A site that mixes charge with small nonpolar groups poses a problem of compensation: a binder must repay the cost of stripping water from the charged side chains while fitting closely against their neighbours. The site on this HTH arsR-type domain-containing protein from Actinomycetota presented arginines and aspartates among alanines, other aliphatic residues and a proline, spread over helices, a strand and a loop.

Target sequence: MPDTTPEELVAVAEVGPVQEVLQAIADPVRLEMVRRLAAAPDLTVRCSALYDDIGKSTASHHFKVLRESGLTERLSIEGQPHQRLRLSAVGERYPGLLDTVIQALDD

Starting nanobody: EVQLVESGGGLVQPGRSLTLSCAASGSKIEYYAMGWYRQAPGKQRELVAAIGLESTNYADSVKGRFTISRDNAKNSIYLQMNSLRPEDTALYYCARLAIGGFEADYWGQGTQVTVSS

Backbone model:
Amino acid sequence: MPDTTPEELVAVAEVGPVQEVLQAIADPVRLEMVRRLAAAPDLTVRCSALYDDIGKSTASHHFKVLRESGLTERLSIEGQPHQRLRLSAVGERYPGLLDTVIQALDD
Amino acid sequence: EVQLVESGGGLVQPGRSLTLSCAASGSKIEYYAMGWYRQAPGKQRELVAAIGLESTNYADSVKGRFTISRDNAKNSIYLQMNSLRPEDTALYYCARLAIGGFEADYWGQGTQVTVSS
Repeated sequence: MPDTTPEELVAVAEVGPVQEVLQAIADPVRLEMVRRLAAAPDLTVRCSALYDDIGKSTASHHFKVLRESGLTERLSIEGQPHQRLRLSAVGERYPGLLDTVIQALDD
Repeated sequence: EVQLVESGGGLVQPGRSLTLSCAASGSKIEYYAMGWYRQAPGKQRELVAAIGLESTNYADSVKGRFTISRDNAKNSIYLQMNSLRPEDTALYYCARLAIGGFEADYWGQGTQVTVSS
């Protein structure tokens, strides 16, 4: 389901200042969401596959924080909501940042 | 260091099956997409199958015959190859994929699969 309301257009935000990006992934739930997105070759995962033990409204809050920092975008595939990691956009502003974070988790 | 070790290759007749295995060390494969590639004599290396968090991808030439799987607890991936054909003859490589796409960061040494009558 594509959503083109003014709110959804704002939700495709520019990649924020480094403090905002780091704050967005400092939360362990959001960091795990980013890790799961990075483990998909197309960087895209169904929203329901990005969380386990939290409620839908709590997950939606986390999705919003990630979107507003510019780390992710929301899209619809075959009628199902998905999140996609904006690896290229983040890499343009902060080369290597997300790669380094994921590799550090692998330690 | 990241190491990927393939096994299970061999010589088989057309129509038979093989299972390839790849054991990883020095990296948690759960954190990455993983793949099998192959290189036939005189050809470029090509993606055969990839596995991510929830999805699998296959080259058109192997769809319906090959199945990629992973076991995160054993830090391993597998390729079940059914209905093998002579054109499947190749050196098969396990790969850890770079974040974002189907390009490999790390390669195994490869295991040879030869299909001939």

Residues are numbered sequentially along each chain, not by an antibody scheme. All structures and binding effects were computed rather than measured, and may be mistaken. Each mutant was made from and compared with the reference, the best design up to that point.

## Mutant 1: G52Y

G52Y, in CDR2, was predicted to weaken binding. The glycine had only grazed target A39 and P41, and the mutant could not be placed with confidence. A tyrosine ring may have been too bulky so near the end of the target helix.

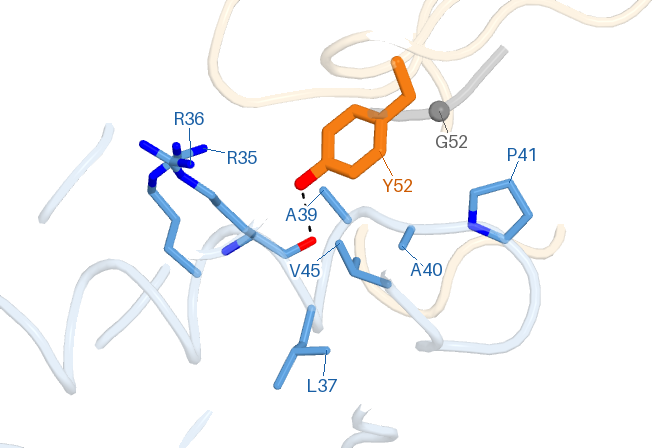
G52Y near target A39 and P41, with the old residue in gray, the new side chain in orange and target residues in blue. Dashes in these pictures mark polar contacts in a single prediction; the text counts only contacts that most of the models share.

## Mutant 2: Y31D

The CDR1 mutation Y31D was strongly disfavored by the calculation. The tyrosine had rested against target R35, L105 and D106, whereas the aspartate mutant yielded no reliable complex. Aspartate probably offered too little packing surface, while also bringing a negative charge close to that of target D106.

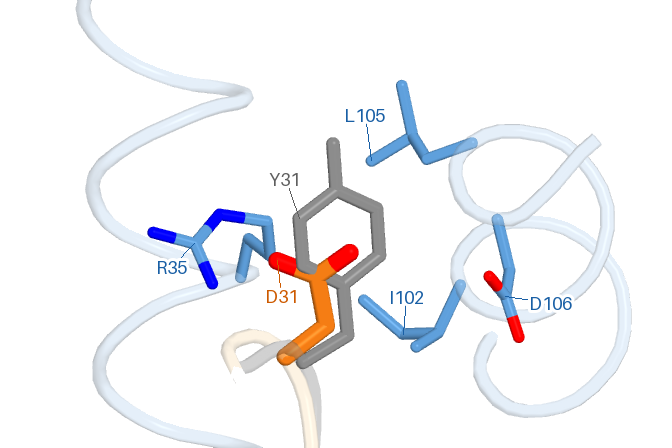
Y31D overlaid on the reference pose, beside target R35, L105 and D106.

## Mutant 3: S27Y+L53E

Predicted binding was greatly reduced by S27Y+L53E. In the reference, S27 of CDR1 hydrogen-bonded to target D106, and L53 of CDR2 lay against target R36 and V45. The mutant's placement was uncertain. Glutamate might have paired with the arginine but would be a poor neighbour for valine, and tyrosine could hardly reproduce serine's short reach. Either mutation could have been responsible.

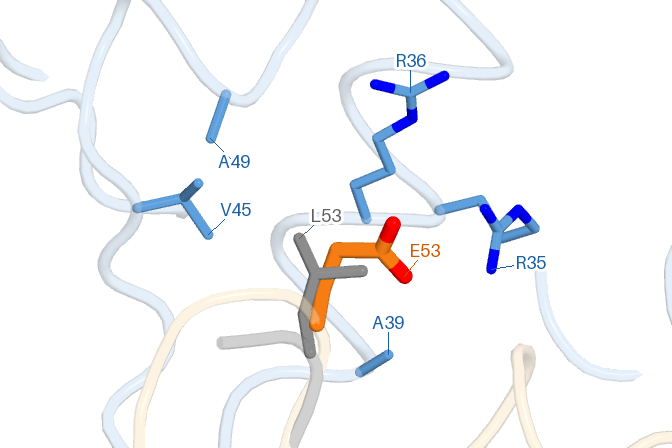
L53E with target R36, V45 and A49.

## Mutant 4: E30K+A33S

E30K+A33S, both in CDR1, was predicted to be severely damaging. Binder E30 had held target R35 through a salt bridge and a backbone hydrogen bond, while binder A33 touched target P41. No dependable pose emerged. Charge reversal beside an arginine was the likelier cause, although its effect was not separated from that of a new hydroxyl beside the proline.

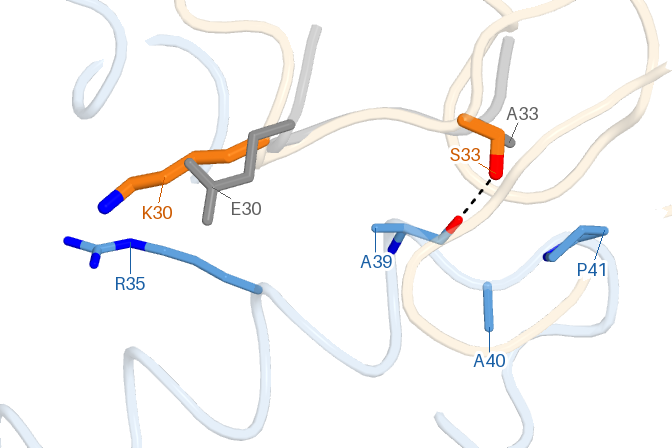
E30K and A33S with target R35, A39 and P41.

## Mutant 5: S55V+R96N

S55V+R96N underperformed by a wide margin in silico. S55 in CDR2 had made only glancing contact with target P41, as had R96 in CDR3 with target D106, and the mutant had no well-defined binding mode. Such slight contacts did not explain the loss; altered loop shape or weaker long-range attraction to the aspartate may have contributed.

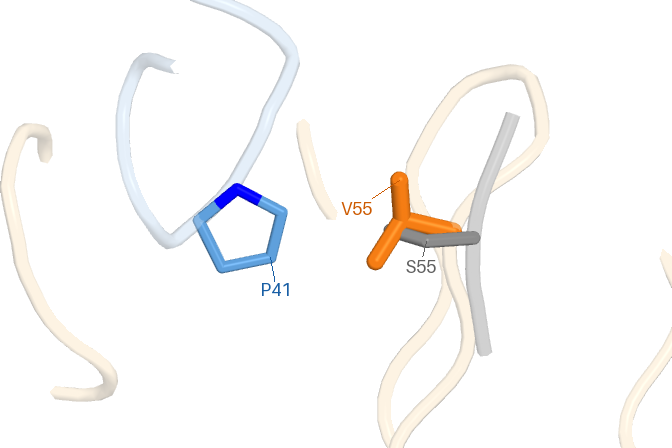
S55V superimposed on the reference pose, next to target P41.

## Mutant 6: Y32K

Y32K, in CDR1, was predicted to weaken binding greatly. The tyrosine had both leaned on target D106 and hydrogen-bonded to it. Lysine offered a complementary charge, yet the mutant could not be confidently positioned. A flexible cation was apparently no substitute for a rigid ring bearing a hydroxyl.

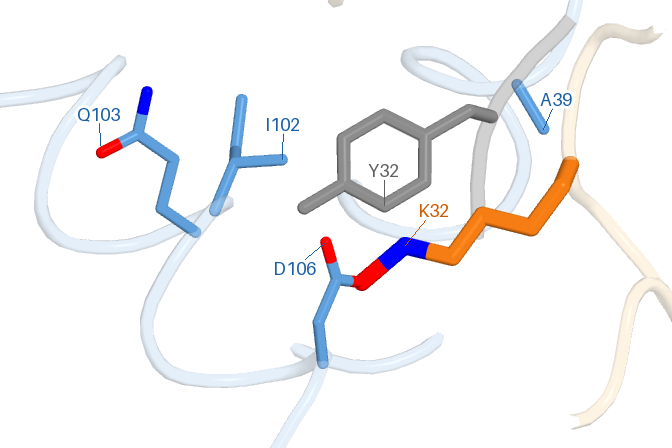
Y32K among target A39, I102, Q103 and D106.

## Mutant 7: G52R+L53D

The calculation heavily disfavored the CDR2 pair G52R+L53D. The glycine had sat just within reach of target A39 and P41, and the leucine against target R36 and V45; the new contacts could not be established. Arginine may have crowded position 52, as suspected for tyrosine, and aspartate probably sacrificed leucine's nonpolar contact. The starting nanobody remained the reference.

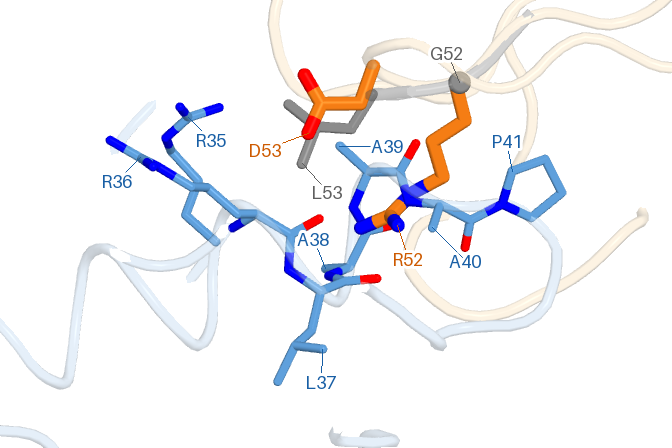
G52R and L53D laid over the reference pose, along target residues R35 to P41.

## Mutant 8: G101S

G101S, in CDR3, was predicted to strengthen binding and was carried forward. Serine kept glycine's main-chain hydrogen bond to the backbone of target P41, and a further backbone hydrogen bond appeared between binder A33 and target A39. Since the new side chain found no partner of its own, the benefit may have been indirect, with a less flexible loop seating the nanobody better.

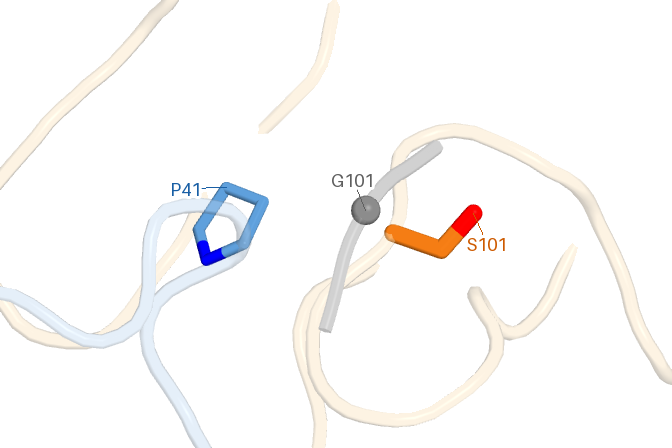
G101S beside target P41.

## Mutant 9: S27Y+Y31W

With S27Y+Y31W, predicted binding was sharply reduced. The mutations enlarged both the serine that bonded to target D106 and the ring that covered target R35, L105 and D106, and no trustworthy pose resulted. Crowding in CDR1 was plausible, but S27Y had again been paired with another mutation, so neither could be blamed alone.

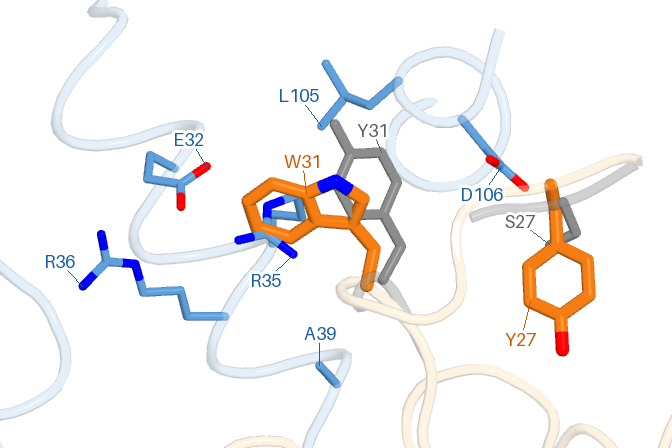
S27Y and Y31W overlaid on the reference pose, with target R35, L105 and D106.

## Mutant 10: S101N

S101N was predicted to be highly damaging. The CDR3 serine had bonded to target P41 backbone to backbone, which asparagine could in principle also do, but the mutant's orientation was unresolved. The contacts gave no explanation, though the longer side chain may have disturbed the loop.

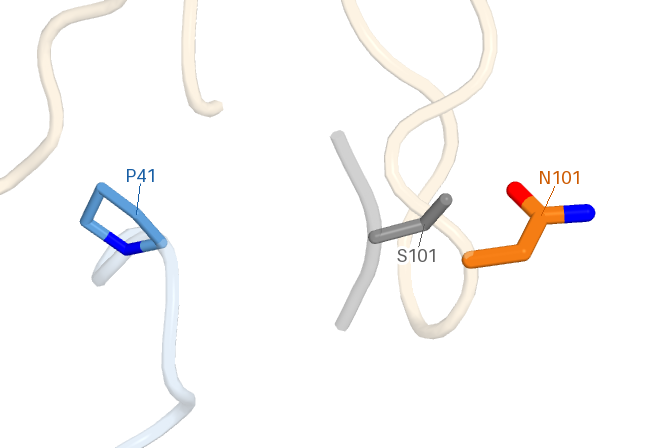
S101N next to target P41.

## Mutant 11: Y31D+Y32V

Y31D+Y32V greatly underperformed the reference in silico. The adjacent CDR1 tyrosines had together covered target R35, L105 and D106, with binder Y32 hydrogen-bonding to the aspartate. Without them, the complex could not be modelled reliably. Y31D had already been strongly disfavored alone, so the result revealed little about valine.

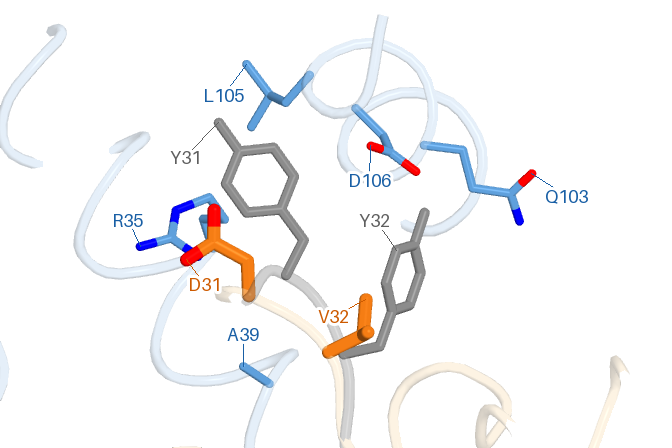
Y31D and Y32V superimposed on the reference pose, near target R35, L105 and D106.

## Mutant 12: Y31F+L53T

Y31F+L53T was favored by the calculation and became the reference. In CDR1, phenylalanine preserved the contacts with target R35, L105 and D106, suggesting that the tyrosine hydroxyl was dispensable. In CDR2, threonine still met target R36 and V45, but added a hydrogen bond to the backbone of target R36 and a main-chain bond with target A39. These bonds offered a plausible reason for the gain, although neither mutation was tested alone.

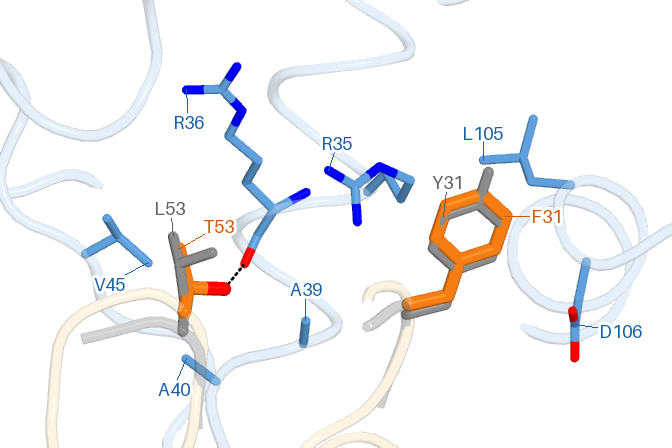
Y31F and L53T with target R35, R36, A39, V45, L105 and D106.

## Mutant 13: T53Y+F102Y

Predicted binding was improved by T53Y+F102Y, and both mutations were kept. Binder Y53 retained the main-chain bond with target A39 and extended the packing from target R36 and V45 to A39 and A49. It also hydrogen-bonded to target R36 and to the backbone of target A49. In CDR3, Y102 lay against target P41 as phenylalanine had. The contacts pointed to position 53, but a contribution from F102Y could not be excluded.

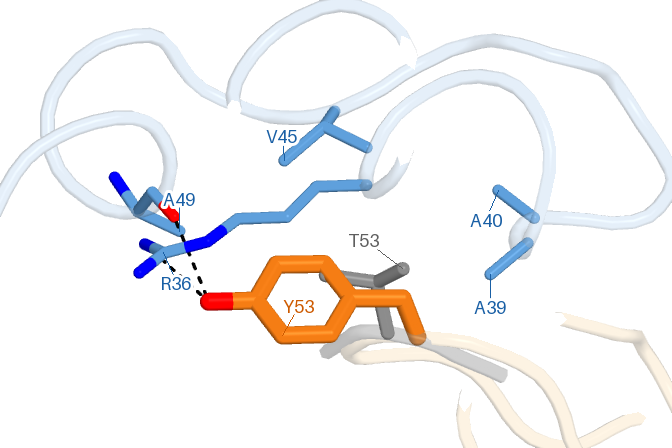
T53Y among target R36, A39, V45 and A49.

## Mutant 14: Y32R+S101T

Y32R+S101T was predicted to weaken binding severely. Arginine stayed against target D106 and replaced tyrosine's hydrogen bond with a salt bridge, while threonine kept the backbone bond to target P41. Elsewhere, however, binder K28 and E30 lost their backbone hydrogen bonds to target D106 and R35, respectively, and binder F31 lost contact with target L105. Accommodating the arginine may have displaced CDR1, though threonine could also have played a part.

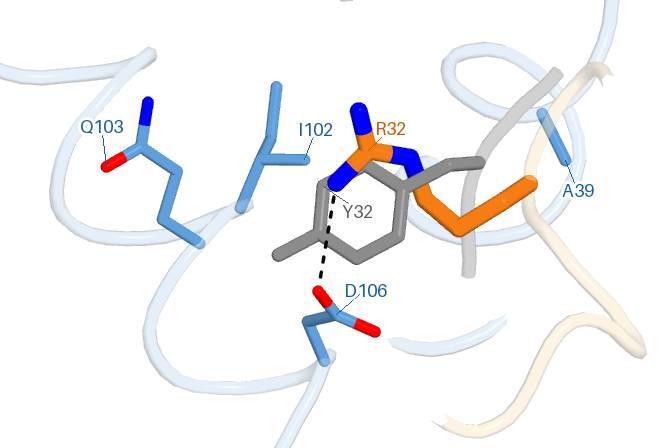
Y32R with target A39, I102, Q103 and D106.

## Mutant 15: F31L

F31L left predicted binding essentially unchanged, and the reference kept its phenylalanine. Leucine reached the same target residues, R35, L105 and D106. This CDR1 position therefore seemed to need a nonpolar surface of suitable size more than aromaticity itself.

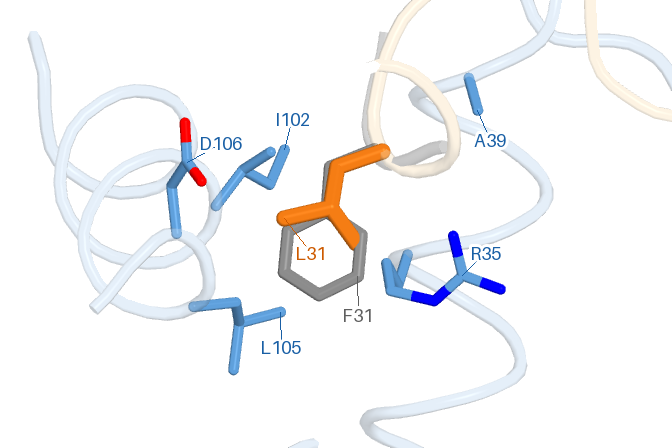
F31L beside target R35, L105 and D106.

## Mutant 16: F31Y+Y53D

F31Y+Y53D was strongly disfavored by the calculation. The restored tyrosine at binder position 31 made the same contacts as phenylalanine. Aspartate at binder position 53, by contrast, only brushed target R36 and A39, giving up the hydrogen bonds and the packing that had stretched to target V45 and A49. That loss was the probable cause, despite the nearby arginine's complementary charge.

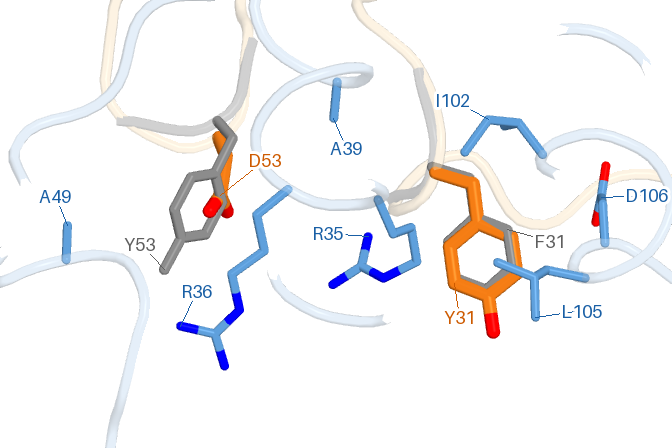
F31Y and Y53D with target R35, R36, A39, A49, L105 and D106.

## The resulting design and the site's preferences

The best design was mutant 13, which differed from the start by Y31F+L53Y+G101S+F102Y. It far outperformed the starting nanobody in silico, and its interface was modelled with confidence.

Final sequence: EVQLVESGGGLVQPGRSLTLSCAASGSKIEFYAMGWYRQAPGKQRELVAAIGYESTNYADSVKGRFTISRDNAKNSIYLQMNSLRPEDTALYYCARLAIGSYEADYWGQGTQVTVSS

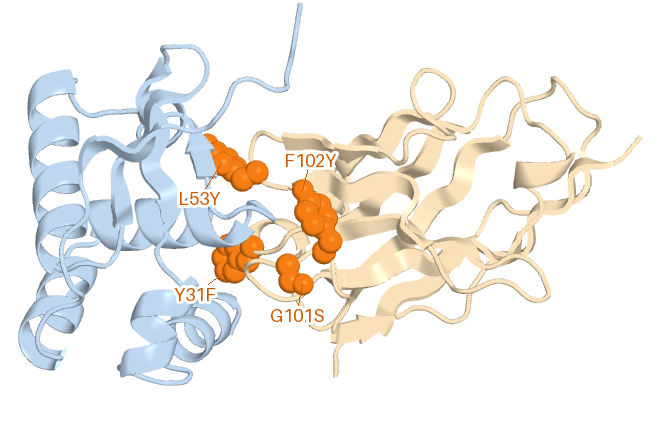
The final complex, with the target in pale blue, the binder in pale orange and the side chains that differ from the start as orange spheres.

In CDR1, the predictions favored close packing and hydrogen bonding around target R35, L105 and D106. Binder position 31 was served by phenylalanine or leucine, with tyrosine making the same contacts, and position 32 by tyrosine. Binder S27 and K28 hydrogen-bonded to target D106, and binder E30 paired with target R35.

In CDR2, they favored glycine at position 52 and, at 53, a neutral side chain able both to pack and to hydrogen-bond, with tyrosine reaching furthest. In CDR3, serine was preferred at 101, while an aromatic ring at 102 joined binder A33 against target P41. Binder E54 formed a salt bridge with target R46, and binder I99 lay against target A38, L87 and I102, but neither was varied.

The calculations disfavored bulk at binder position 52, aspartate at 31 and asparagine at 101. They also disfavored every mutant with tyrosine at 27, lysine at 30, an acid at 53 or a base at 32, although most of these carried a second mutation. Replacing a well-packed neutral side chain with a charged one was never predicted to help, even where the target offered the opposite charge.